# Fitting a minibinder to a bacterial mobilisation domain

Let us begin with an aspartate, the only acidic residue in a binding site made largely of hydrophobic side chains on helices. It belonged to our target, a bacterial mobilisation domain-containing protein from Lactobacillaceae.

Here is the target sequence, possibly a single domain of that protein: MSTKLKRITVSLREDDVEILEKIAKRNGKPLSRNLVNYFRLGVKRSKKTNTDYLKFQSELQNLNNEIRKLGTNINQISASLNYAKKHGGMNKVIDDLSTNYQDGHGFFLEMMKIDDLIAKIAKASGN

And here is the starting binder, 65 residues in three helices: MTLEEFDKFMDRLAKRLEELGLSGYFTRMFVAIGYLDFAINNGNKKLVDKSLEELFKIIEEQKKQ

Co-folded model of the target and the binder:
């Protein structure tokens, strides 16, 4: 950002000028100084809002990805249950679920990831 | 984790999934598989049987659609 001053000419609505004049009288600063300060505050607010939006969008994408992974796992478990019901081997399906839990890859850990992401998204949305 | 704590966790999460607009089939399968997984890893044979019955009920209901 350049620190040099550059002069520009702007046209303002009469309503806006009246507001700026009242503010200038109240705080003792010139109208032009107040205008520059509000512009800079507006730029800072816009940058913060854009960054918050990008983070929110990223967290939504992460949640969507985790839901898709969970859907795939549900379909695989459904297929395994159906196969075991027709052909036997239900103990193997149960053993596989137990093994995944002990190894830290169980369905419960996926539920916790989704719960955490939903909480982050609710916080980012101002709720 | 106790069963009571797990019930509260699952109830909260299921409501959140429904608010996201996920299908009733997906949410019901998610809950039933969650209870099955919990029951297996806590040695609760009665809950294992109950969770399997619910799973097969959901699967059969989906086939009629």

In each round, a script made one or two replacements in the running best, initially this starting design. Every structure, and the direction of every change in binding, came from computation and was never checked by experiment.

## Round 1: M1Q and Y25F

Binder Met1 rested on target Phe108, while Tyr25, in the binder's second helix, only grazed target Ser78. Together, M1Q and Y25F were predicted to leave the complex about as stable, so the start stayed. Gln1 merely brushed Phe108, and Phe25 found no steady partner, suggesting that neither original contact mattered much.

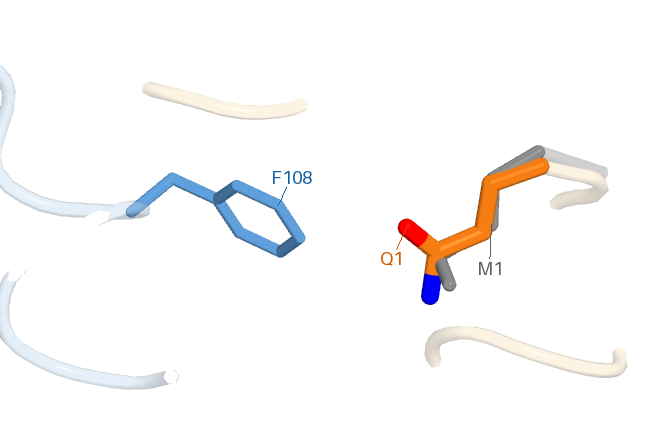
M1Q is shown beside target Phe108, with the old side chain gray, the new one orange and the target's residues blue. Here and below, any dashes link polar atoms that lie close in one sampled model; the text follows the consensus of the predictions, so the two can differ.

## Round 2: L20F and F30D

Leu20, in the binder's first helix, touched target Leu63 and Ile118; Phe30, in the second, touched target Leu70, Phe107 and Met111. The pair L20F and F30D was predicted to destabilize the complex and was dropped. No reliable bound arrangement emerged. Burying a charge was a plausible cost, but either replacement could have been responsible.

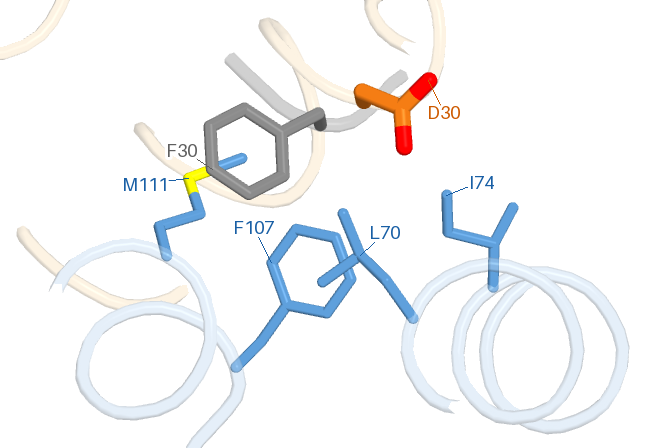
F30D is shown among target Leu70, Ile74, Phe107 and Met111.

## Round 3: F26L

Now consider F26L, in the second helix, where binder Phe26 lay against target Leu70 and Ile74. Predicted stability hardly moved, and phenylalanine stayed. Leucine kept only the Ile74 contact, and binder Leu22 lost target Ile67, yet a smaller hydrophobic side chain apparently sufficed.

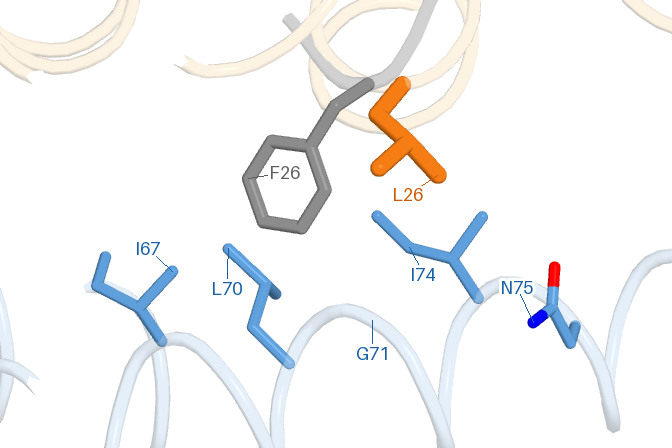
F26L appears with target Ile67, Leu70, Gly71 and Ile74.

## Round 4: D37W

Further along that helix, binder Asp37 touched target Phe107 and hydrogen-bonded to the backbone of target Phe108. D37W was predicted neither to stabilize nor to destabilize the complex, and was not kept. Tryptophan leaned on Phe108, perhaps making up in nonpolar contact for the lost hydrogen bond.

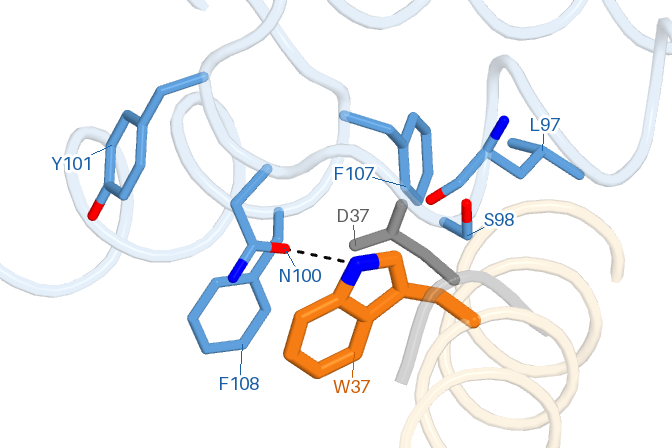
D37W appears near target Tyr101, Phe107 and Phe108.

## Round 5: I33F

Binder Ile33, midway along the second helix, nestled among target Ile74, Ile77 and Phe107. The prediction for I33F was a destabilized complex, so isoleucine remained. The binder could not be placed with confidence; my guess is that the rigid ring was too bulky.

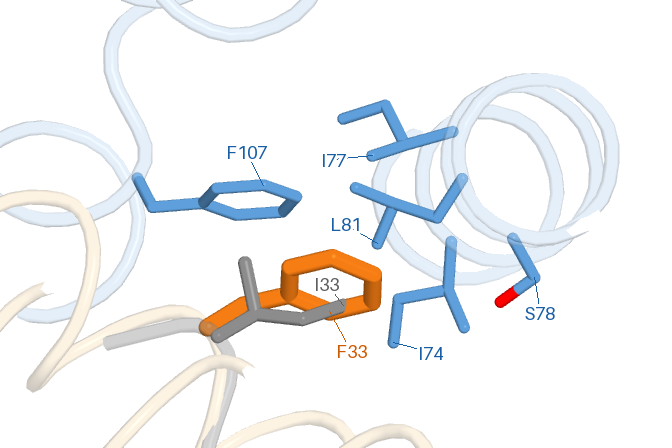
I33F is drawn with target Ile74, Ile77, Leu81 and Phe107.

## Round 6: F30K

F30K put lysine where binder Phe30 met target Leu70, Phe107 and Met111. This was predicted to destabilize the complex severely and was discarded. There was no trustworthy structure to inspect, but such nonpolar neighbours would offer a charge little in exchange for its surrounding water.

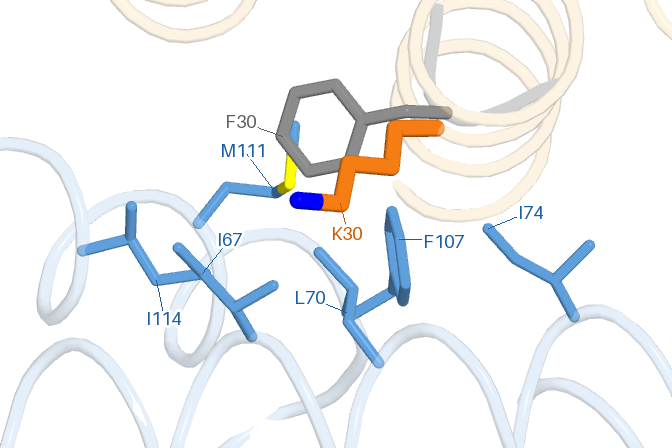
F30K is drawn among target Leu70, Ile74, Phe107 and Met111.

## Round 7: L22E and N41D

Binder Leu22, in a loop, touched target Ile67, and binder Asn41, in the second helix, touched target Tyr101. With L22E and N41D, the complex was predicted to be destabilized, and the start held. The binding geometry was uncertain. Either new charge might have been unwelcome against these uncharged partners.

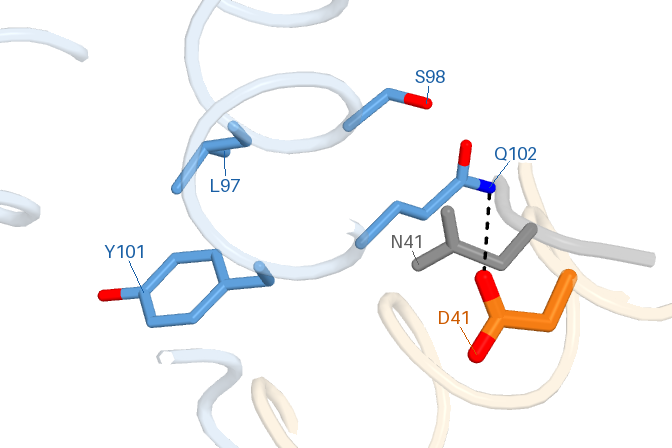
N41D is shown near target Leu97, Ser98, Tyr101 and Gln102.

## Round 8: F30S

F30S put serine in place of the binder ring that faced target Leu70, Phe107 and Met111. It was predicted to stabilize the complex greatly, and this variant became the running best.

Notice that serine only skimmed those residues and target Ile74. The gains lay elsewhere: binder Arg16 hydrogen-bonded to the backbone of target Asp115, our opening aspartate, and binder Ile59 reached target Leu81. Perhaps phenylalanine had crowded the interface, and a small, uncharged side chain let the helices settle.

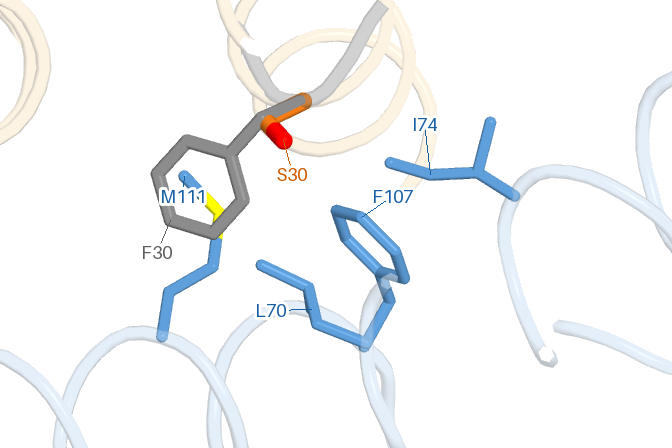
F30S appears among target Leu70, Ile74, Phe107 and Met111.

## Round 9: M29E

Next door, binder Met29 lay on target Ile74. M29E was predicted to destabilize the complex and was set aside. Glutamate kept that contact and even hydrogen-bonded to target Ser78, but binder Phe26 lost target Leu70 and Gly71. The new bond probably could not repay the disturbed packing and a charge beside isoleucine.

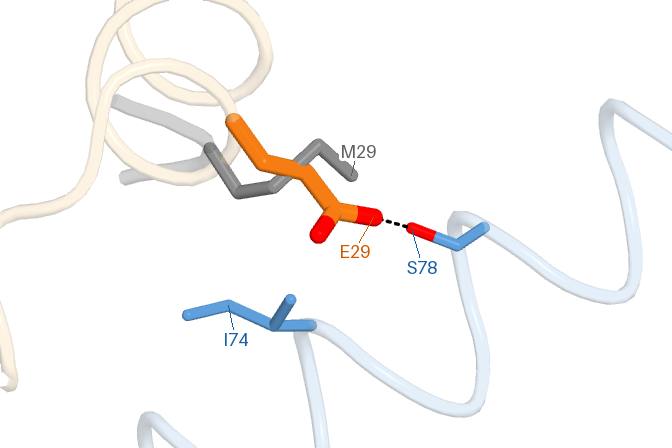
M29E appears beside target Ile74 and Ser78.

## Round 10: L55I and I59L

Turn now to the binder's third helix, where Leu55 touched target Leu81, and Ile59 touched target Ser78 and Leu81. L55I with I59L was predicted to stabilize the complex, and both joined Ser30 in the running best. Ile55 held Leu81, Leu59 kept only Ser78, and binder Leu52 now met Leu81. Altered branching may have improved the fit, though neither replacement could be credited alone.

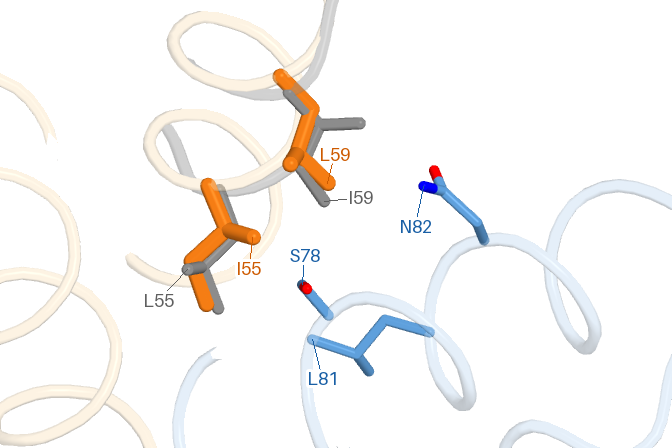
L55I and I59L are shown with target Ser78, Leu81 and Asn82.

## Round 11: M10G

M10G removed a first-helix side chain that rested on target Met111. The computed stability was essentially unchanged, and methionine stayed. Glycine made no lasting contact; possibly binder Phe9 and Leu13 covered Met111 well enough.

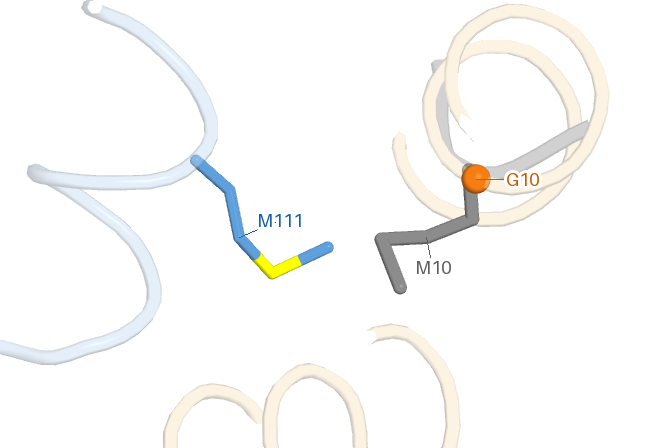
M10G is drawn beside target Met111.

## Round 12: F26Q and N41L

Binder Phe26 now touched target Ile67, Leu70, Gly71 and Ile74, while binder Asn41 met target Tyr101. Combining F26Q with N41L was predicted to destabilize the complex, so neither went forward. Leu41 retained Tyr101, but Gln26 only brushed Ile74. Lost hydrophobic packing at position 26 seemed the likelier cause, although it was not isolated.

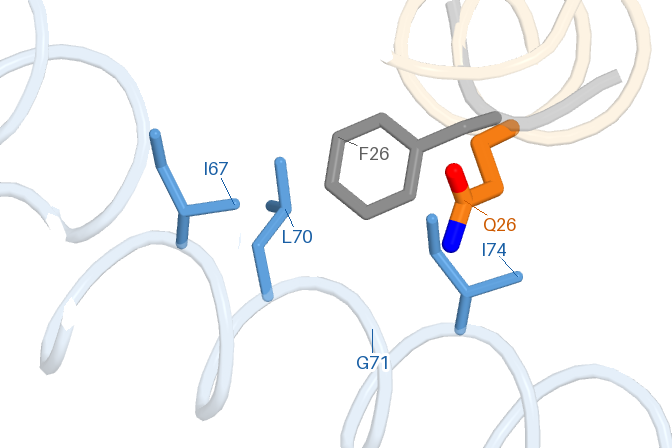
F26Q is shown with target Ile67, Leu70, Gly71 and Ile74.

## Round 13: Y25E

Binder Tyr25 made glancing contact with target Ile74 and Ser78. Y25E came out neutral in the prediction, leaving the running best alone. Glutamate had no steady partner, and presumably its charge could stay in water at the interface's edge.

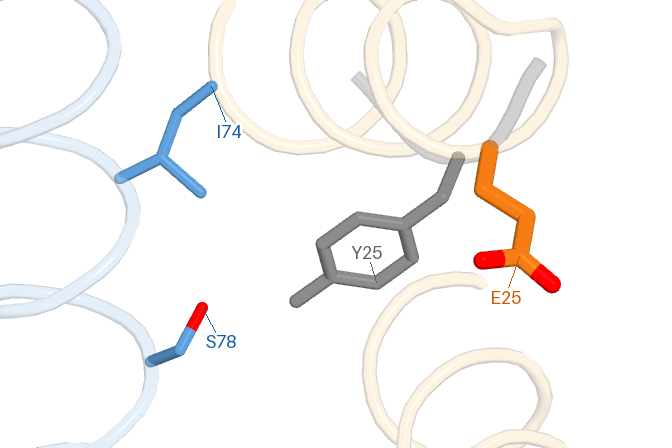
Y25E appears near target Ile74 and Ser78.

## Round 14: M29Y

M29Y put tyrosine where binder Met29 touched target Ile74. A large destabilization was predicted, and methionine remained. Tyrosine still met Ile74. Two contacts elsewhere vanished, but the same ones had gone harmlessly with Y25E, so the contacts did not explain the result. Methionine's slim, flexible chain may simply have fitted better.

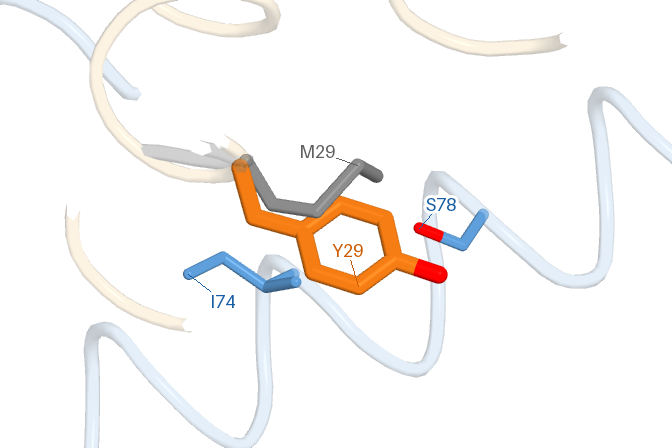
M29Y is drawn beside target Ile74 and Ser78.

## Round 15: L52I

In the third helix, binder Leu52 leaned on target Leu81. L52I made no appreciable difference to predicted stability and was not adopted. Isoleucine met target Met90 instead, apparently trading one hydrophobic contact for a comparable one.

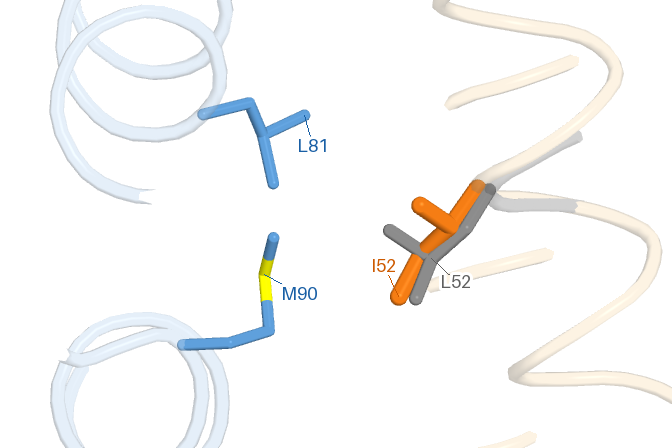
L52I is shown with target Leu81 and Met90.

## Round 16: S30W and I33F

Binder Ser30 skimmed target Leu70, Ile74, Phe107 and Met111, and binder Ile33 sat against target Ile74, Ile77 and Phe107. S30W plus I33F was predicted to destabilize the complex sharply, and both were dropped.

Yet the rings found plenty to touch: Trp30 reached target Ile67, Leu70, Ile74 and Ile114, and Phe33 added target Leu81. Meanwhile, binder Leu22 and Phe26 lost contacts. That suggested crowding, in line with the earlier rounds at both positions.

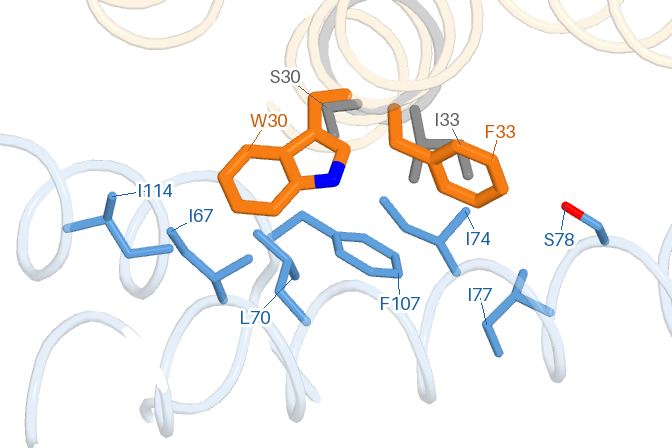
S30W and I33F appear among target Leu70, Ile74, Ile77 and Phe107.

## Round 17: F6I

Back in the first helix, binder Phe6 touched target Phe108. F6I was predicted to stabilize the complex and entered the running best. Isoleucine kept the contact, and binder Met10 and Phe38 now reached Phe108 too. The smaller side chain probably let its neighbours close around the target's ring.

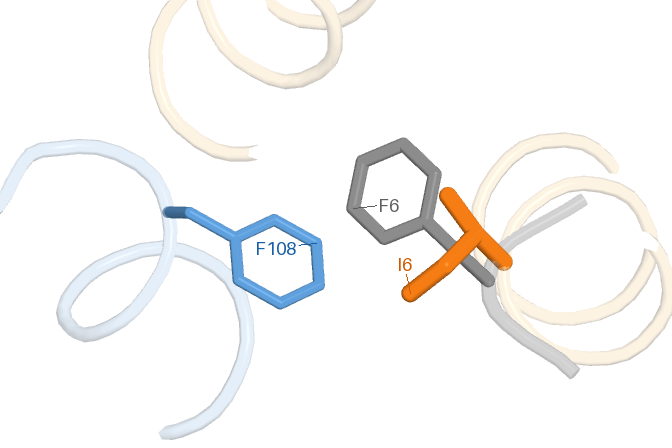
F6I is drawn beside target Phe108.

## Round 18: F26E and D37T

Binder Phe26 covered target Leu70, Gly71 and Ile74, while binder Asp37 touched target Phe107 and Phe108 and hydrogen-bonded to their backbone. The prediction was that F26E with D37T would destabilize the complex, so the pair was discarded. Glu26 scarcely reached Ile74, and Thr37 gave up the backbone bonds, touching target Leu97 instead. Either loss could have contributed.

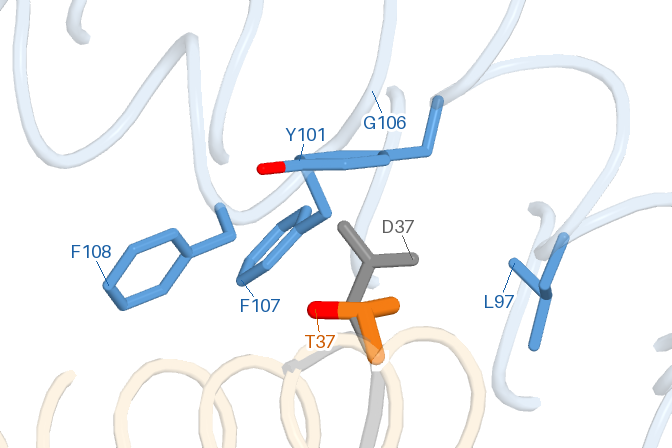
D37T is shown with target Leu97, Phe107 and Phe108.

## Round 19: L13V

Leu13, in the binder's first helix, lay against target Met111 and Asp115. Predicted stability held level with L13V, and leucine stayed. Valine preserved both contacts, which may explain the tolerance, although binder Leu20 lost target Ile118.

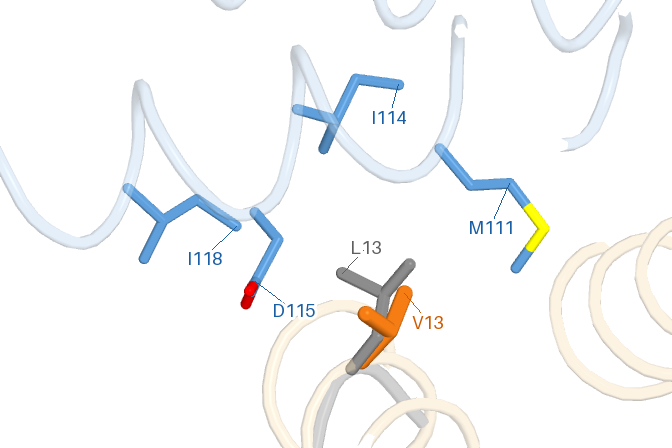
L13V appears with target Met111, Ile114, Asp115 and Ile118.

## F6I, F30S, L55I and I59L together

The best design overall carried these four replacements. Its interface was modelled confidently, and its complex was predicted to be far more stable than the starting one.

Here is its sequence: MTLEEIDKFMDRLAKRLEELGLSGYFTRMSVAIGYLDFAINNGNKKLVDKSLEEIFKILEEQKKQ

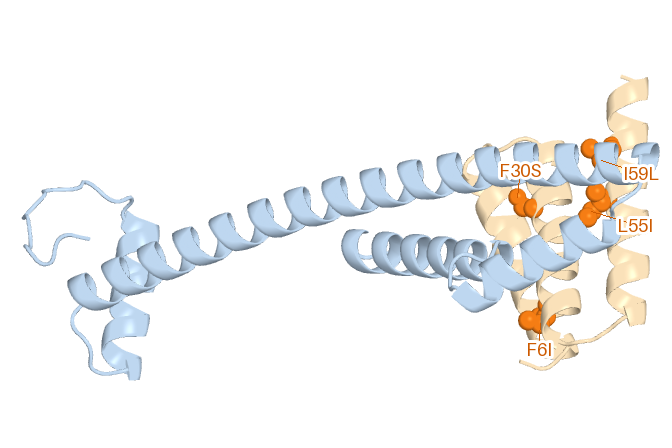
The whole final complex is shown with the target pale blue, the binder pale orange and the side chains that differ from the start as orange spheres.

So what did this target want? The predictions favored a broad hydrophobic face without excess bulk. On the binder's first helix, Ile6, Phe9 and Leu13 covered the patch around target Phe108 and Met111, while Arg12 and Arg16 formed salt bridges with target Asp115. On the second, Phe26, Met29 and Ile33 gathered around target Ile74, Leu36 and Ile40 met target Leu97, and Asp37 bonded to the target's backbone. On the third, Leu52, Ile55 and Phe56 met target Leu81. Several of these, including both arginines, were never varied, so their roles rested on modelled contacts alone.

Above all, the predictions favored a small, uncharged residue at binder position 30. They also preferred isoleucine to phenylalanine at 6 and 33, methionine at 29, a hydrophobic side chain at 26, and Ile55 paired with Leu59, while positions 10 and 25 were forgiving. They argued against charges or large rings at 29 and 30, even where those made new contacts.